# Designing an antibody against a Geobacillus anti-sigma factor antagonist

Target, the Geobacillus anti-sigma factor antagonist: MIVNMEGVKYINSAGLGVIADSVMAARARQKELVIAGVEGSLAEIFHIVKFSSFIKLFATEKEAMDYFSGE

Starting Fv, with heavy (HC) and light (LC) chains each numbered sequentially: VH: QVQLKESGPGLVAPSQSLSITCTVSGFSLTDYNVHWVRQPPGKGLEWLGVIFIFGMPAYNSALMSRVSISKDNSKSQVFLKMKSLQTDDTAMYYCARFDVKIDSGYGEMDYWGQGTSVTVSS VL: QAVVTQESALTTSPGETVTLTCRSSTGAVTTSNDANWVQEKPDHLFTGLIGGTSNRVPGVPARFSGSLIGDKAALTITGAQTEDEAIYFCALDYDPTTVFGGGTKLTVL

All structures and binding effects here are a computer model's plausible guesses, and none has been measured.

## The first two HC loops

Round 1. What do HC T30I and F54Y mean for binding?

Prediction: Improvement. HC Y54 still lies against target L16, A20, F51 and F54, and adds packing and a hydrogen bond to the backbone of target V49. HC I30 keeps its backbone bond to target S13. The new hydroxyl probably helps, though neither mutation is tested alone. This design becomes the reference.

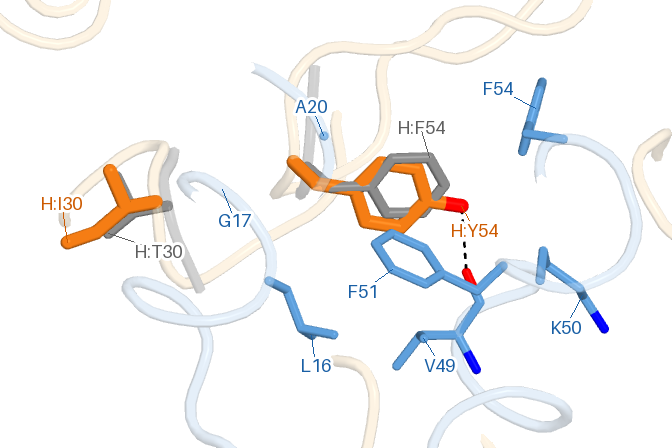
HC F54Y and T30I, with old side chains gray, new ones orange, and target residues including A20, V49 and F51 blue. In every panel, a dashed line is a polar contact in that particular model; the description keeps to bonds found in a majority of the models.

Round 2. Do HC D31Q and P57Y with LC P96D improve or worsen binding?

Prediction: They worsen it greatly, and the reference stays. Beforehand, HC D31 hydrogen-bonds to target S13, HC P57 grazes target F54, and LC P96 rests on target S53. The variant cannot be placed reliably, so contacts cannot explain the drop.

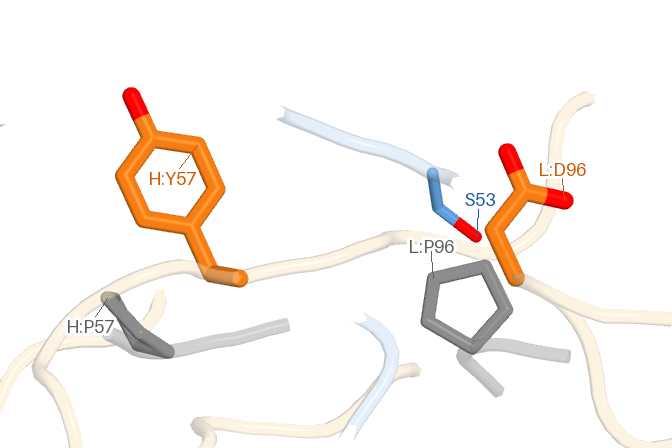
LC P96D and HC P57Y, with target S53.

Round 3. What do HC F52Y and G107S do to the interaction?

Prediction: They loosen it, and both are dropped. Either ring at HC 52 meets target K50 and F54, while HC 107 makes no lasting contact before or after. The contacts leave this decline unexplained.

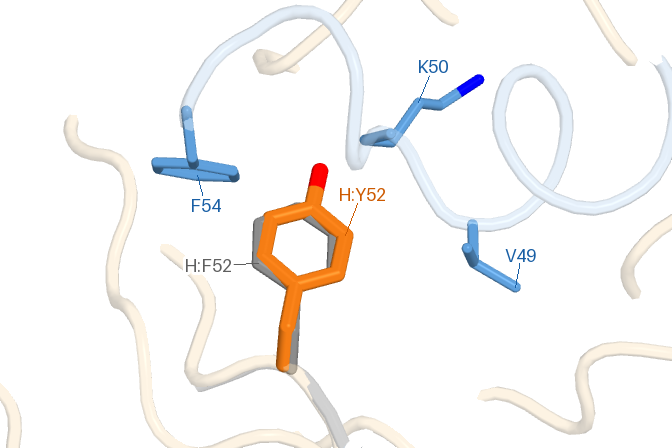
HC F52Y, with target V49, K50 and F54.

Round 4. Do HC I53F and P57T favour or disfavour binding?

Prediction: They strongly favour it, and both join the reference. HC I53 reaches only target S13, whereas phenylalanine also reaches target L16 and V49. HC 57 still just brushes target F54, so the likelier cause is the larger ring covering more hydrophobic surface.

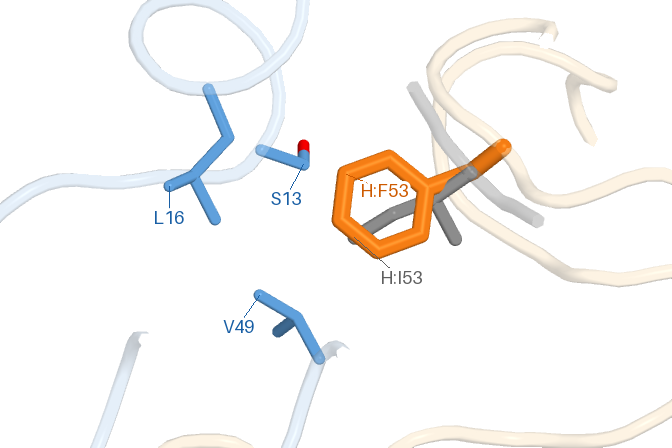
HC I53F, with target S13, L16 and V49.

## The HC aromatics and the third LC loop

Round 5. Is complex formation favoured or disfavoured by HC F53L and I102H with LC P96D?

Prediction: Strongly disfavoured, so the reference stands. HC 53 loses target V49, HC 102 loses target I45, and LC 96 loses target F54. Neighbouring LC D95 also lets go of target K50 and S53. Reduced hydrophobic packing is a plausible cause, but the mutations cannot be separated.

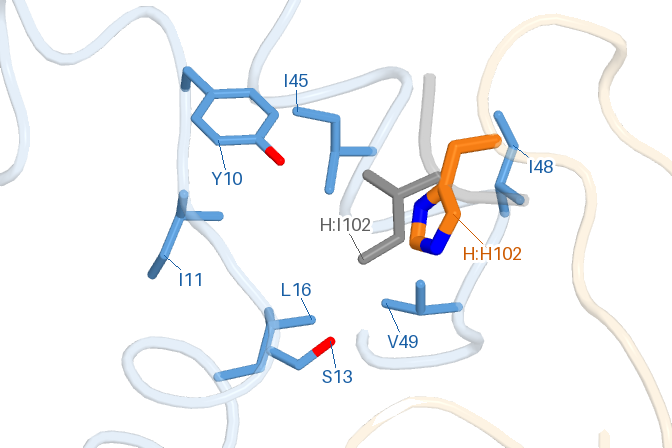
HC I102H, with target residues including I45, I48 and V49.

Round 6. In brief, what do HC F53V and LC P96F mean for binding?

Prediction: A steep decline, and neither is kept. Valine removes the ring that meets target S13, L16 and V49, while phenylalanine replaces a compact proline against target S53 and F54. With no trustworthy bound arrangement, lost packing and crowding are only guesses.

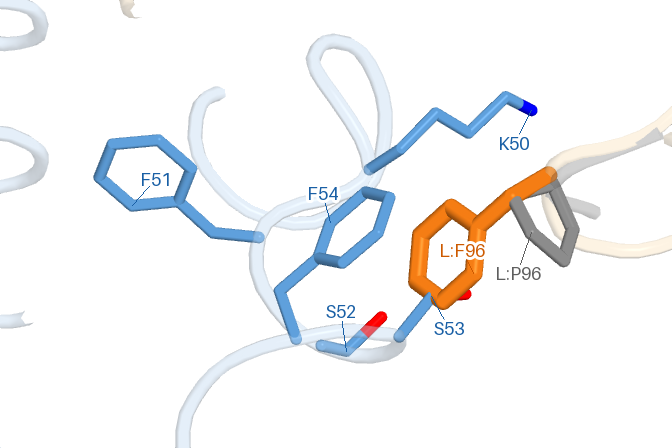
LC P96F overlaid on the reference pose, with target K50 through F54.

Round 7. Do HC Y54L and LC P96L improve or worsen binding?

Prediction: They worsen it greatly, leaving the reference unchanged. Leucine lacks the hydroxyl that HC Y54 offers target V49, and replacing LC P96 may loosen the loop beside target S53 and F54. The variant's placement is too uncertain to check either idea.

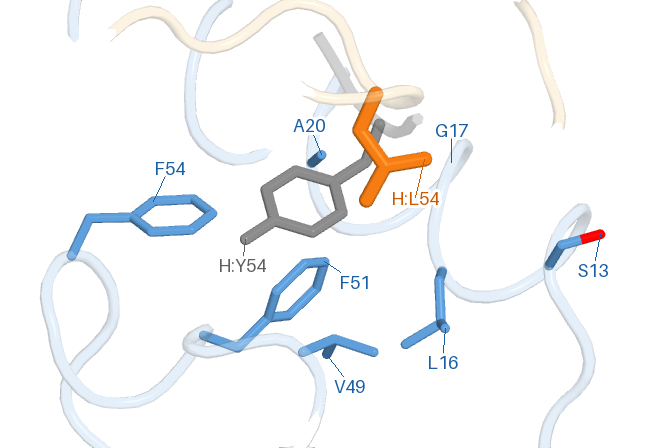
HC Y54L, with target residues including A20, V49, F51 and F54.

Round 8. What do HC D31Y and F53Y do to the interaction?

Prediction: They loosen it and are discarded. HC 31 trades its hydrogen bond to target S13 for packing. HC Y53 keeps target S13 and L16 but loses V49, perhaps because a hydroxyl suits that nonpolar patch poorly.

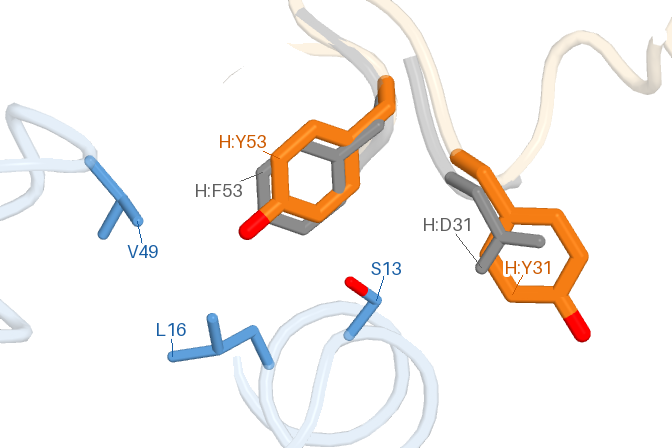
HC F53Y and D31Y, with target S13, L16 and V49.

Round 9. Does HC Y54F with LC Y94L and T98W favour or disfavour binding?

Prediction: It disfavours binding, and the reference stays. HC 54 loses both its packing and its hydrogen bond with target V49, and LC P96 leaves target S53. Neither mutated LC position steadily touches the target. Gains elsewhere, including a salt bridge from LC D95 to target K50, apparently fall short. Like round 1, this suggests that the hydroxyl matters.

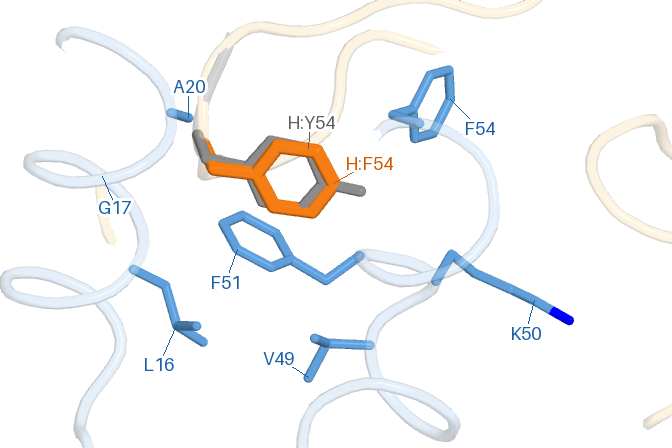
HC Y54F, with target residues including A20, V49 and F51.

## The third HC loop and the surface around target I48

Round 10. Is complex formation favoured or disfavoured by HC F52V, I102L and G105T?

Prediction: Disfavoured, so none is kept. HC V52 only skims target V49 and K50, where the ring presses against K50 and F54. HC 102 shifts from target I45 and V49 to N12, S13 and L16. HC T105 meets target I45 and hydrogen-bonds to E44, but HC M56 loses target A20, V23 and M24. The interface seems to slide, giving up more than it gains.

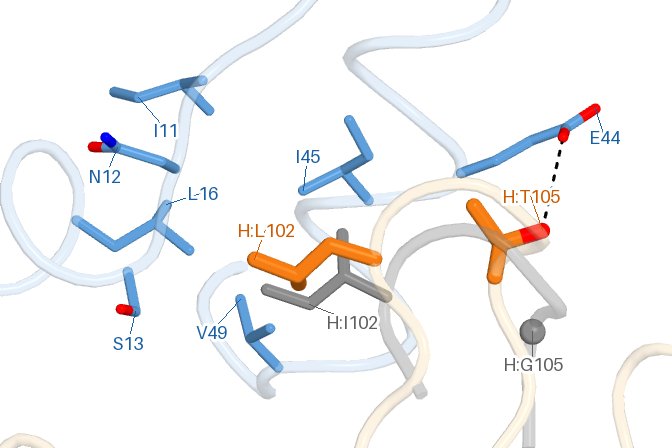
HC I102L and G105T, with target residues including N12, L16, E44 and I45.

Round 11. What does HC F52Y with LC D34W and T97V mean for binding?

Prediction: Improvement. LC W34 lies against target I48 and K50, where aspartate has no stable contact, and HC V100 gains target I48 and V49. HC 52 keeps the same partners, and LC 97 still has none. The broad tryptophan ring is the likeliest contributor, since it can cover both isoleucine and lysine's hydrocarbon stem. All three mutations enter the reference.

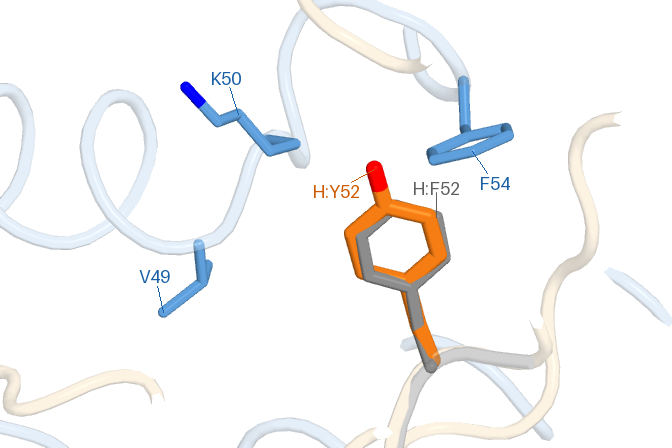
HC F52Y, with target V49, K50 and F54.

Round 12. Do HC I102E and G105E improve or worsen binding?

Prediction: Neither; they look neutral, and the reference stays. HC E102 keeps target V49 but loses I45. HC E105 settles against target I48, close to the like charge of target E44. HC Y54 gains target L16 and a hydrogen bond to the target K50 backbone, so gains may offset losses.

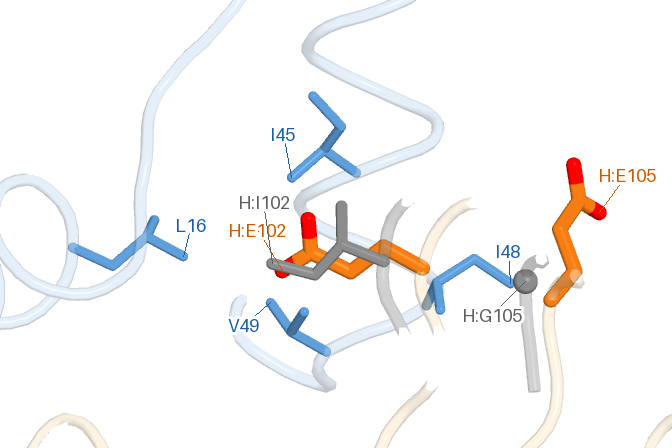
HC I102E and G105E, with target L16, I45, I48 and V49.

## Polar contacts and neighbouring loop positions

Round 13. What do HC D31Y and LC D95A do to the interaction?

Prediction: Nothing notable; it holds, and the reference is unchanged. Hydrogen bonds to target S13 and S53 disappear, while HC Y31 rests on target S13 and LC A95 on target K50. Those bonds appear dispensable, which points to HC F53Y as the likelier problem in round 8.

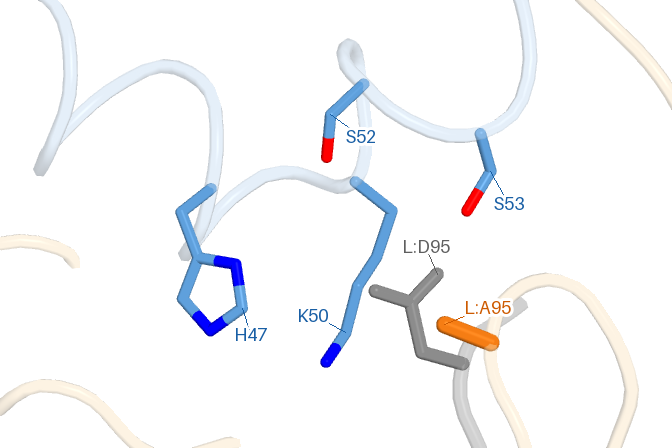
LC D95A, with target H47, K50, S52 and S53.

Round 14. Do HC I30R, Y54L and T57V favour or disfavour binding?

Prediction: They strongly disfavour it and are dropped. HC L54 gains target L16 but loses target A20, F54 and the hydrogen bond to V49. HC 30, 31 and 53 all disengage from target S13, and HC F53 also leaves target L16. HC 57 remains marginal. The damage appears to spread across both loops.

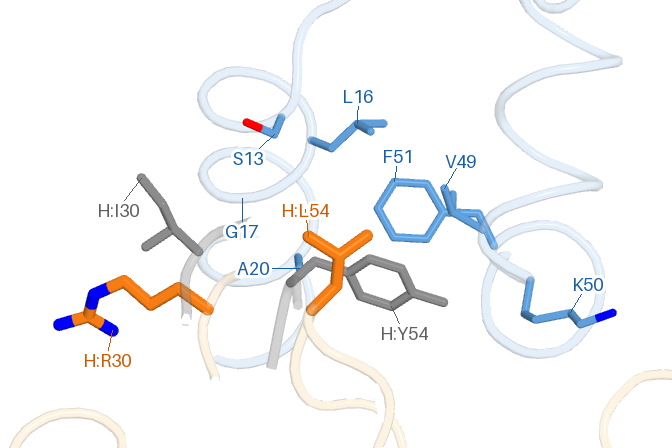
HC Y54L and I30R, with target residues including S13, L16, A20 and V49.

Round 15. Is complex formation favoured or disfavoured by HC T57K and G105S?

Prediction: Neither; formation is essentially unaffected, and the reference stays. HC K57 grazes target F54 as threonine does, and HC S105 makes fuller contact with target I48 without evident benefit.

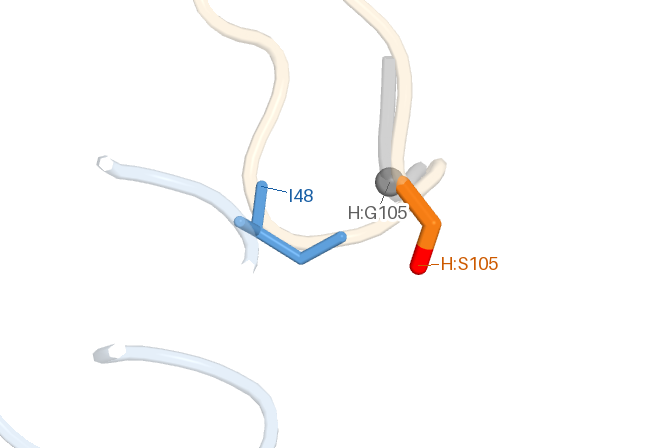
HC G105S, with target I48.

## The whole interface

The best design comes from round 11 and is predicted to bind far better than the start. It carries HC T30I, F52Y, I53F, F54Y and P57T, plus LC D34W and T97V.

Its sequence: VH: QVQLKESGPGLVAPSQSLSITCTVSGFSLIDYNVHWVRQPPGKGLEWLGVIYFYGMTAYNSALMSRVSISKDNSKSQVFLKMKSLQTDDTAMYYCARFDVKIDSGYGEMDYWGQGTSVTVSS VL: QAVVTQESALTTSPGETVTLTCRSSTGAVTTSNWANWVQEKPDHLFTGLIGGTSNRVPGVPARFSGSLIGDKAALTITGAQTEDEAIYFCALDYDPVTVFGGGTKLTVL

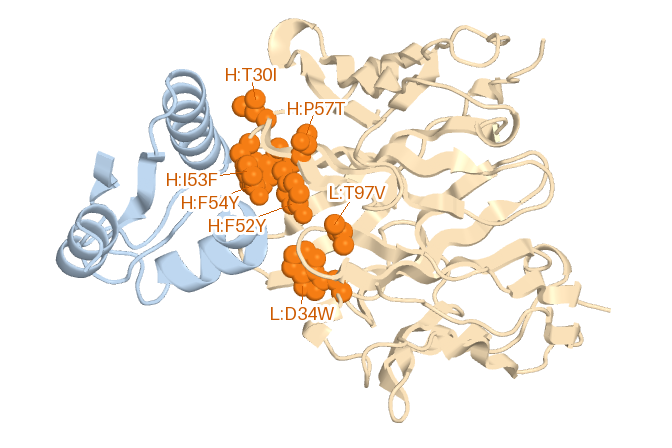
The final complex, with the target pale blue, the binder pale orange and the mutated side chains as orange spheres.

The predictions favour aromatic coverage of the target's hydrophobic helices: phenylalanine at HC 53 against target L16 and V49, tyrosine at HC 54 bonding to the target V49 backbone, a ring at HC 52 against target K50 and F54, and tryptophan at LC 34 over target I48. HC M56, on target A20, V23 and M24, and LC D93, salt-bridged to target K50, also carry the interface but are never varied.

The predictions tolerate some change at HC 31, 57, 102 and 105 and at LC 95. They disfavour smaller aliphatic residues at HC 52 to 54, a hydroxyl at HC 53, and every tested replacement of LC P96. Because the mutations always come in groups, each of these preferences remains an inference.